Changing a nanobody against a thioredoxin family protein

A tryptophan on a surface loop is the most distinctive residue of this site on a thioredoxin family protein from Isosphaeraceae. Around it lie prolines, an aspartate and a stretch rich in arginine. A nanobody facing this site was altered in successive variants, each built on and compared with the best design so far, called the current lead. All structures and effects on binding came from computer prediction, and none was measured.

Target sequence: MTNPRPIPGWTPSTPEISGASIHDLAQRHPALAVHFWAPWNGHDPTMDRNIQPIRERFAGRVHFVSCNIDLAANDELARRCRIRNVPTLVVLVDGDPREPIVGCRGPDTLAAAIEVRLVSSESKRWRPFGTR

Starting nanobody sequence: QVQLVESGGGLVQAGGSLRLSCAASGSTSGIFLMGWYRQAPGKQREVVATSKSDGGTYYADSVKGRFTISRDNDKNTVDLQMNNLKPEDTADYYCRALSIGEDGYLTSYWGQGTQVTVSS

Predicted structure:
């Protein structure tokens, strides 16, 4: 009974993308953060609010977008990103999905999780086993 | 693998009612959400109503109070009772099952659709 009610008509504040366009987007943006969301999920608005203060912290480094899992065109991207539920944030580095950041997380925790995923794009040999 | 079979669509006059039914078969134990979606010509597919396995429901604002979703977990069916239909409800209606498999991946299954046409 602790799940927040979904908000009809609500959509995330970050630009909506299609899985069909992800390749072109990844060419323009070496690092993407994709918020996977659904209209029936009451936690997605909280996740969106938590993303907002960190977008400025990552300006010029990470491009934030949203992907609606209720659209069939997005099924392949969601599968490729290995998401298990929503909300989930997935960082793509040069088009390659990193380990999903599962669940609604506060801004500082989310920012730290994003930084971990970015390290391998700055040094592909750096990432130690187990830091996922 | 999950297969979904829809039924119940058709032509109806405004103000009328229809009941859509969807049955899931196959590997159904991982399904945590079943729902109805619709797509009008030239528009994106949109959620109409969903039912989670725990009993939680969601309705799009445009159908709340007129449509009722019901789920039978024993039969793996989800029905949509549509009352007071309007021409704006004209669309292809699709059943969806959303599942987590043993591999942990989110997997979406869609039916082939059933047409609802509401005439004035």
């Amino acid at each position: 009974m602790t799940n927040p009610r979904p908000i009809p008509g609500w959509t995330p504040s970050t630009p909506e993308i299609s899985g069909a366009s992800i390749h072109d987007l990844a060419q323009r943006h070496p690092a993407l953060a994709v918020h996977f969301w659904a209209p029936w999920n009451g936690h997605d608005p909280t996740m969106d609010r938590n993303i907002q203060p960190i977008r400025e912290r990552f300006a010029g480094r990470v491009h934030f977008v949203s992907c609606n899992i209720d659209l069939a065109a997005n099924d392949e991207l969601a599968r490729r990103c290995r998401i298990r539920n929503v909300p989930t944030l997935v960082v793509l580095v040069d088009g390659d999905p990193r380990e999903p950041i599962v669940g609604c997380r506060g801004p500082d925790t989310l920012a730290a999780a994003i930084e971990v995923r970015l390290v391998s794009s700055e040094s592909k040999r750096w990432r130690p086993f187990g830091t996922r | 693998q999950v297969q979904l079979v829809e039924s119940g669509g058709g032509l109806v006059q405004a103000g009328g009612s229809l009941r859509l039914s969807c049955a899931a078969s196959g590997s159904t134990s991982g399904i945590f959400l079943m729902g109805w979606y619709r797509q009008a010509p030239g528009k994106q597919r949109e959620v109409v109503a969903t039912s989670k396995s725990d009993g939680g429901t969601y309705y799009a604002d445009s159908v709340k109070g007129r449509f009722t979703i019901s789920r039978d977990n024993d039969k793996n069916t989800v029905d949509l009772q549509m009352n007071n239909l309007k021409p704006e409800d004209t669309a292809d209606y699709y059943c969806r099952a959303l599942s987590i498999g043993e591999d942990g991946y989110l997997t979406s299954y869609w039916g082939q659709g059933t047409q609802v046409t509401v005439s004035s």

Residues are numbered sequentially along each chain, without an antibody numbering scheme. In the starting model, the nanobody's L33, T50, K52, Y58 and L98 surrounded target W40. Its Y37 and R96 made polar contacts with target D70, while CDR3, the third binding loop, ran alongside target R82, I83 and R84.

The first variant combined L98W and G104A in CDR3. L98 had rested against target W40, and G104 had only grazed target R84. The pair was predicted to be beneficial and became the current lead. W98 kept the contact with W40, reached target I69 and formed a hydrogen bond to D70, while A104 stayed at the margin. Nanobody F32 joined the packing around W40 as K52 left it. Tryptophan offers a broad ring and a hydrogen bond donor, which plausibly suits a spot between nonpolar residues and an aspartate, although neither change was tested alone.

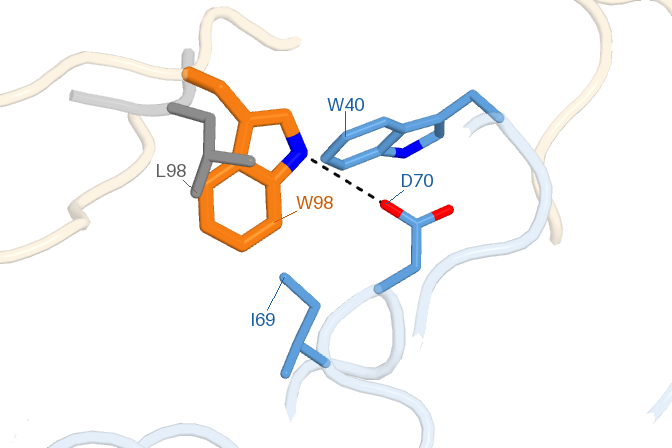
L98W is shown with the old side chain in gray, the new one in orange, and target W40, I69 and D70 in blue. In every panel, a dashed line is a polar contact in that particular model; only those that persist from model to model count as bonds in the text.

T107Y changed a CDR3 threonine that had no consistent contact with the target in the current lead. The modelled interface deteriorated sharply. The tyrosine found no lasting partner either, and nanobody W98 lost its hydrogen bond to target D70. The larger ring may have disturbed the loop, but the contacts do not fully explain so large an effect.

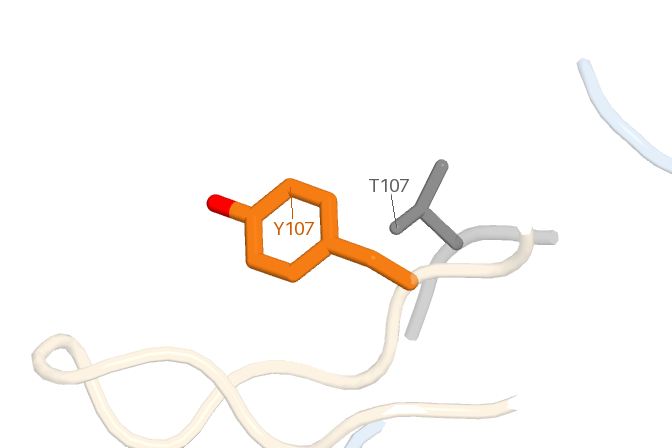
T107Y is shown, with no target residue near enough to be drawn.

In CDR2, Y58V replaced a tyrosine that lay against target P6, P39 and W40. This was predicted to weaken binding greatly, and the model could no longer place the nanobody with confidence. Aromatic rings pack well against proline and tryptophan, and valine was probably too short to span these residues.

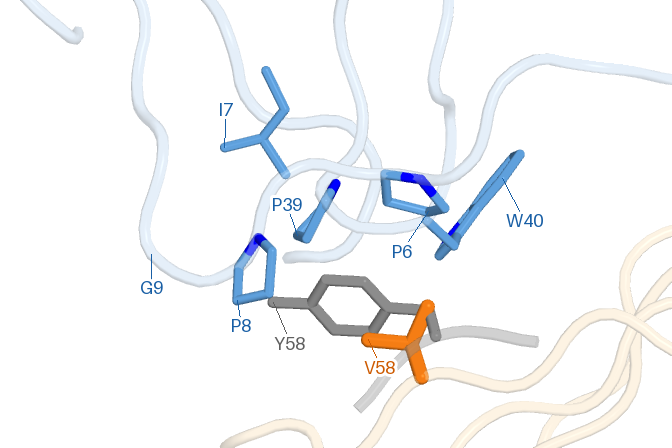
Y58V is shown near target P6, P8, P39 and W40.

The next variant paired Y58A with L106I. Besides the tyrosine beside the target's prolines and W40, this altered a CDR3 leucine that packed against target I83 and R84. The combination was predicted to be very harmful, and no reliable arrangement of the complex emerged. Loss of the ring at 58 could have been enough, given the valine result, so the effect of isoleucine at 106 remained unknown.

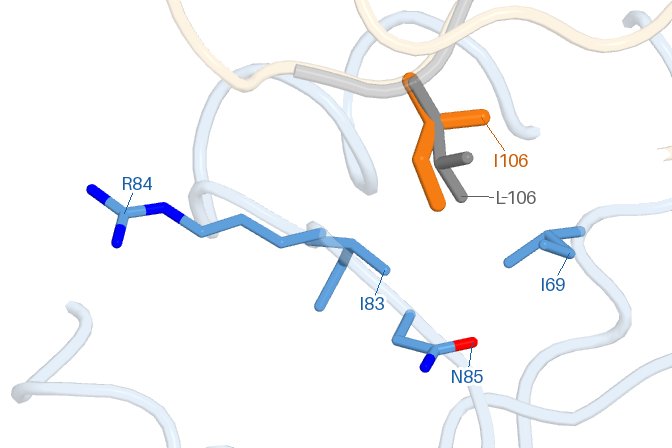
L106I is shown near target I69, I83, R84 and N85.

L33V shortened a CDR1 leucine that touched target W40. The modelled interaction got much weaker, leaving the nanobody's position uncertain. Valine is also hydrophobic, but it is a carbon shorter and branches closer to the backbone, which suggests that reach and shape mattered here.

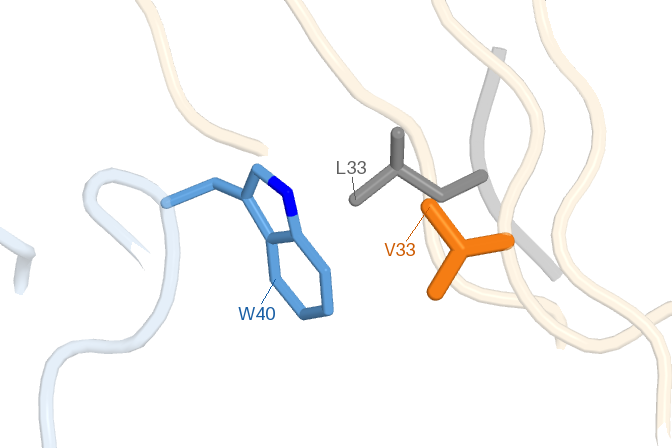
L33V is shown beside target W40.

W98A removed the nanobody ring that contacted target W40 and I69 and donated a hydrogen bond to D70. The change was predicted to be strongly deleterious, and it yielded no trustworthy binding geometry. A methyl group can neither fill that space nor donate the bond, and both losses may have counted.

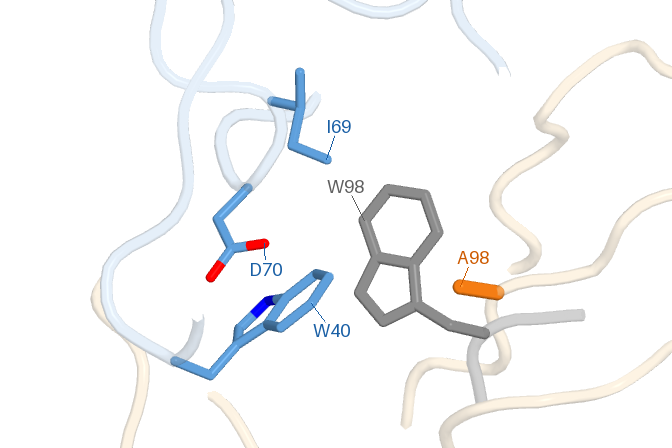
W98A is shown with target W40, I69 and D70.

Y58E and D103Y were then made together. Nanobody Y58 had covered target P6, P39 and W40, whereas D103 in CDR3 had only brushed target R84. The modelled interface deteriorated greatly, and the nanobody shifted. E58 just reached target P8, Y103 had no stable contact, and nanobody V47, T50 and D61 came away from target P39, W40 and P8, respectively. New contacts elsewhere, including backbone hydrogen bonds from CDR3 to target R84 and N85, did not compensate. A charged glutamate seems ill suited to the nonpolar patch, though D103Y may have contributed.

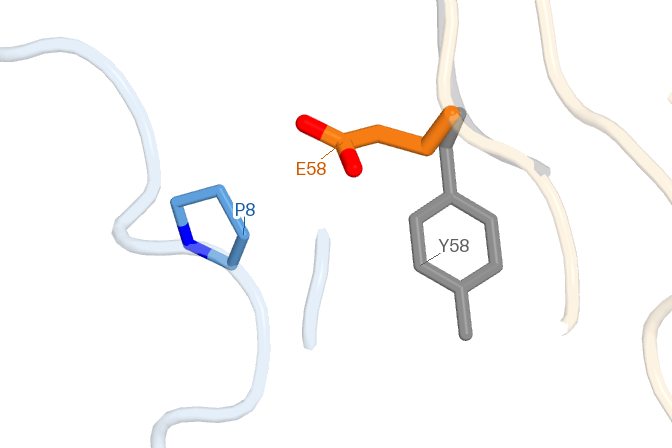
Y58E is shown near target P8, with the old nanobody laid onto the new pose.

L106Y put a tyrosine in place of the leucine lying against target I83 and R84. It was predicted to weaken binding severely, and the model settled on no dependable placement. The nanobody's backbone ran close to the target here, so there may have been little room for a long, rigid side chain.

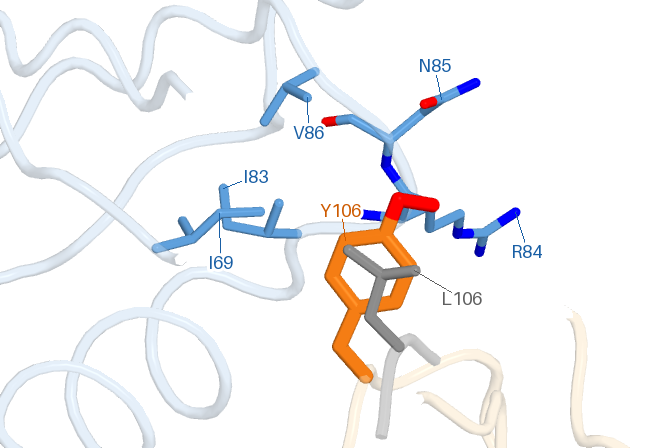
L106Y is shown among target I69, I83, R84, N85 and V86.

L106F exchanged the same leucine, with its contacts to target I83 and R84, for phenylalanine. This was predicted to be harmful, though less so than tyrosine. F106 packed against target I69, R84 and N85 but no longer against I83. A ring apparently fitted less well than leucine, and tyrosine's hydroxyl may have added crowding or been hard to bury.

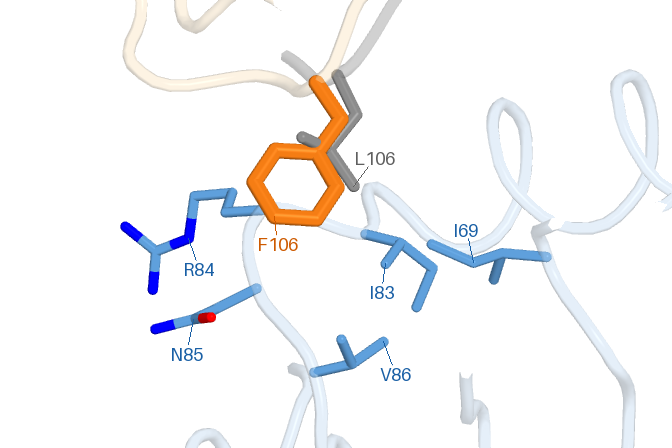
L106F is shown among target I69, I83, R84, N85 and V86.

Y58V returned in combination with Y105E. While Y58 had faced the target's prolines and W40, Y105 in CDR3 had lain against target R82 and R84 and hydrogen bonded to the latter. The modelled interaction got far weaker, with no credible placement of the nanobody. Y58V had done the same alone, so this said little about glutamate at 105.

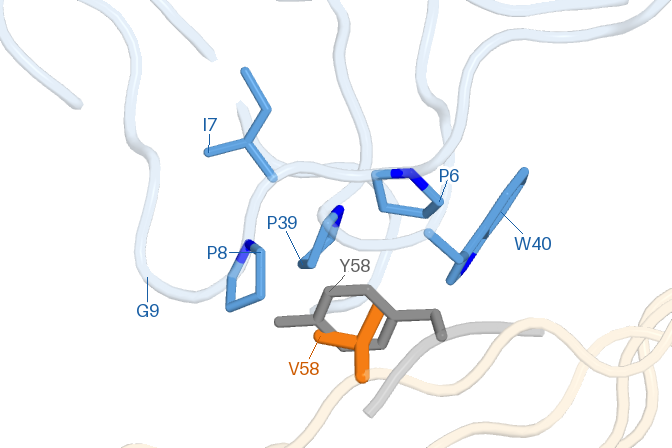
Y58V is shown near target P6, P8, P39 and W40.

Y105L changed only the tyrosine that packed against target R82 and R84 and hydrogen bonded to R84. It was predicted to strengthen binding and was carried forward in the current lead. L105 kept the packing against both arginines without the hydrogen bond. Arginine has a hydrocarbon stem beneath its charged tip, which a leucine can cover. The hydroxyl thus appeared dispensable, although the contacts do not show why leucine did better.

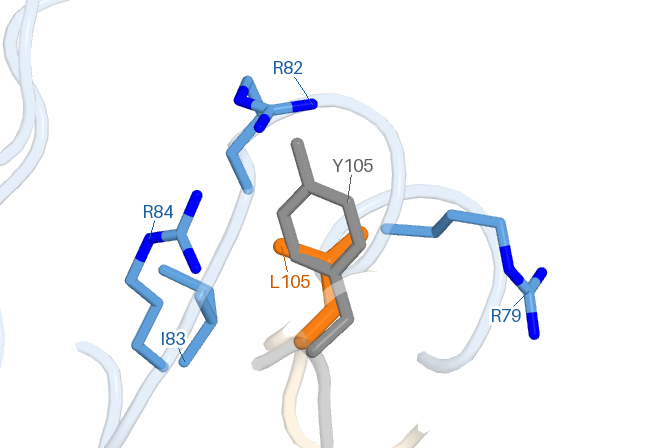
Y105L is shown with target R79, R82, I83 and R84.

The following variant carried Y59V and L105R. Y59 in CDR2 had made only glancing contact with target P8, and L105 had rested on target R82 and R84. Together the changes were predicted to be highly deleterious. V59 remained marginal, R105 brought a positive charge close to target R84, and nanobody L106 lost its backbone hydrogen bond with target I83. Repulsion is a plausible cause, but an effect of Y59V could not be excluded.

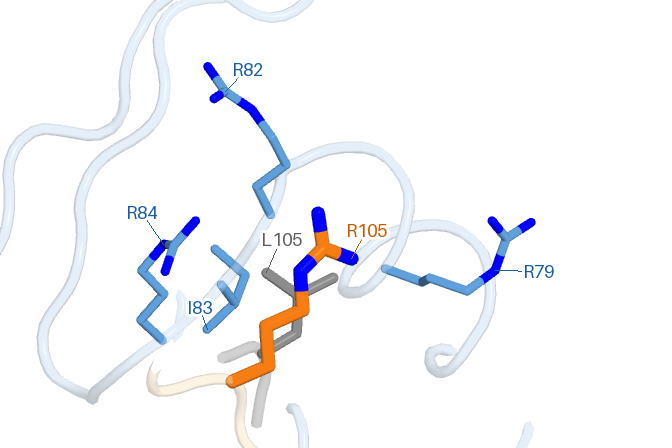
L105R is shown with target R79, R82, I83 and R84.

L33W enlarged the CDR1 leucine that sat against target W40. The modelled interface deteriorated badly, and the nanobody could not be positioned reliably. With valine also poorly tolerated, position 33 seemed to need a close match in size, and tryptophan probably overfilled it.

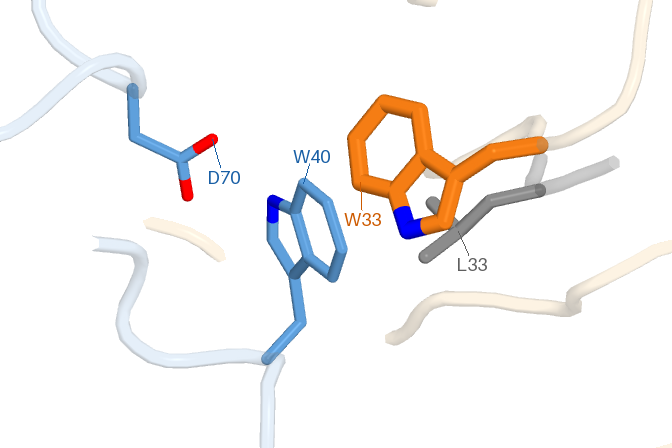
L33W is shown near target W40 and D70.

I100K replaced a CDR3 isoleucine that by then scarcely touched target R84. The change was predicted to be helpful, and this variant became the current lead. K100 formed a hydrogen bond to the backbone of R84, and nanobody D103 gained salt bridges to target R82 and R84. A lysine near arginines might seem unfavorable, but its flexible chain can deliver an amino group to a backbone oxygen. That link may have held the loop where D103 could meet the charges.

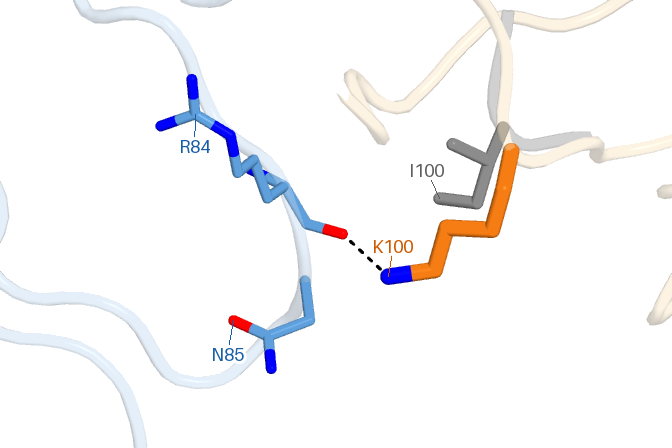
I100K is shown beside target R84 and N85.

W98I substituted isoleucine for the tryptophan bridging target W40, I69 and D70. The modelled interaction got much weaker. I98 kept only the contact with W40, and nanobody R96 moved its backbone hydrogen bond from target D70 to I69. Farther along CDR3, K100 lost its hydrogen bond and D103 its salt bridge to target R84. Hydrophobicity alone seemed insufficient at 98, where the tryptophan may also have supported the rest of the loop.

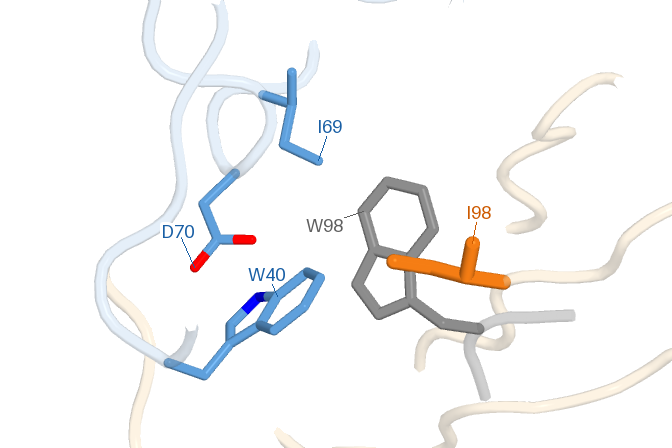
W98I is shown with target W40, I69 and D70.

T50Y introduced a ring at a CDR2 threonine that touched target W40. This was predicted to be very harmful. Y50 still contacted W40, and nanobody R96 gained packing against target D70, but nanobody V47 lost target P39 and Y58 lost both P6 and P39. The added bulk probably pushed these neighbors off the prolines.

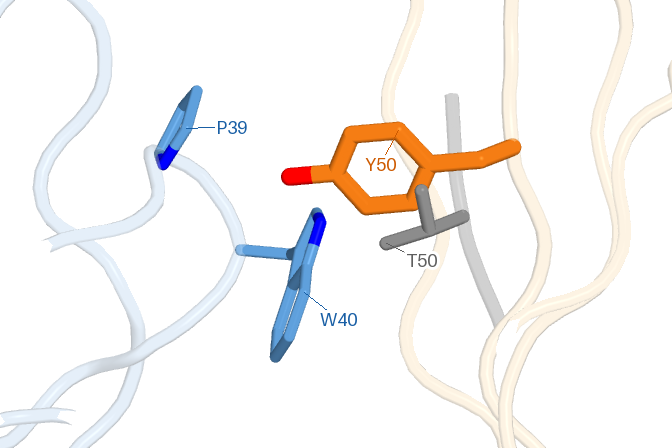
T50Y is shown beside target P39 and W40.

The best design overall carried L98W, I100K, G104A and Y105L. Its modelled interface was confident, and it was predicted to bind much better than the starting nanobody.

Final nanobody sequence: QVQLVESGGGLVQAGGSLRLSCAASGSTSGIFLMGWYRQAPGKQREVVATSKSDGGTYYADSVKGRFTISRDNDKNTVDLQMNNLKPEDTADYYCRAWSKGEDALLTSYWGQGTQVTVSS

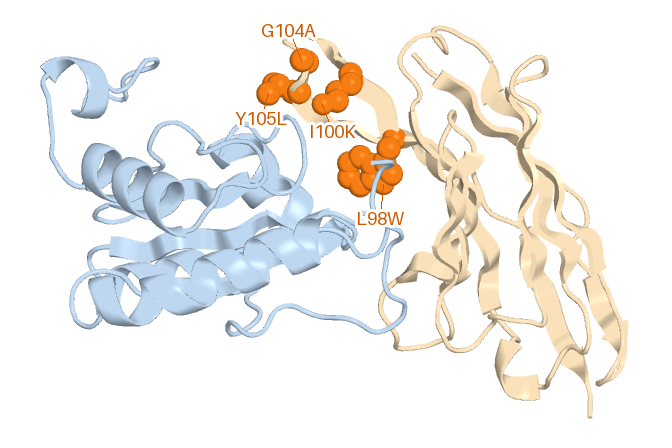
The final complex is shown with the target in pale blue, the nanobody in pale orange, and side chains that differ from the start as orange spheres.

The predictions favor a closely fitted enclosure for target W40. On the nanobody, this means leucine at 33, a small residue such as threonine at 50, tyrosine at 58 to cover the nearby prolines, and tryptophan at 98 to reach target I69 and D70 as well. Nanobody Y37 and R96 supply further polar partners for D70, though neither was varied. Along target R82 to N85, the predictions favor leucines at nanobody positions 105 and 106, a preserved backbone hydrogen bond to I83, lysine at 100 reaching the backbone of R84, and aspartate at 103 facing the arginines. They argue against shrinking nanobody residues 33, 58 or 98, against aromatic bulk at 33, 50, 106 or 107, and, more tentatively, against a negative charge at 58 or a positive one at 105.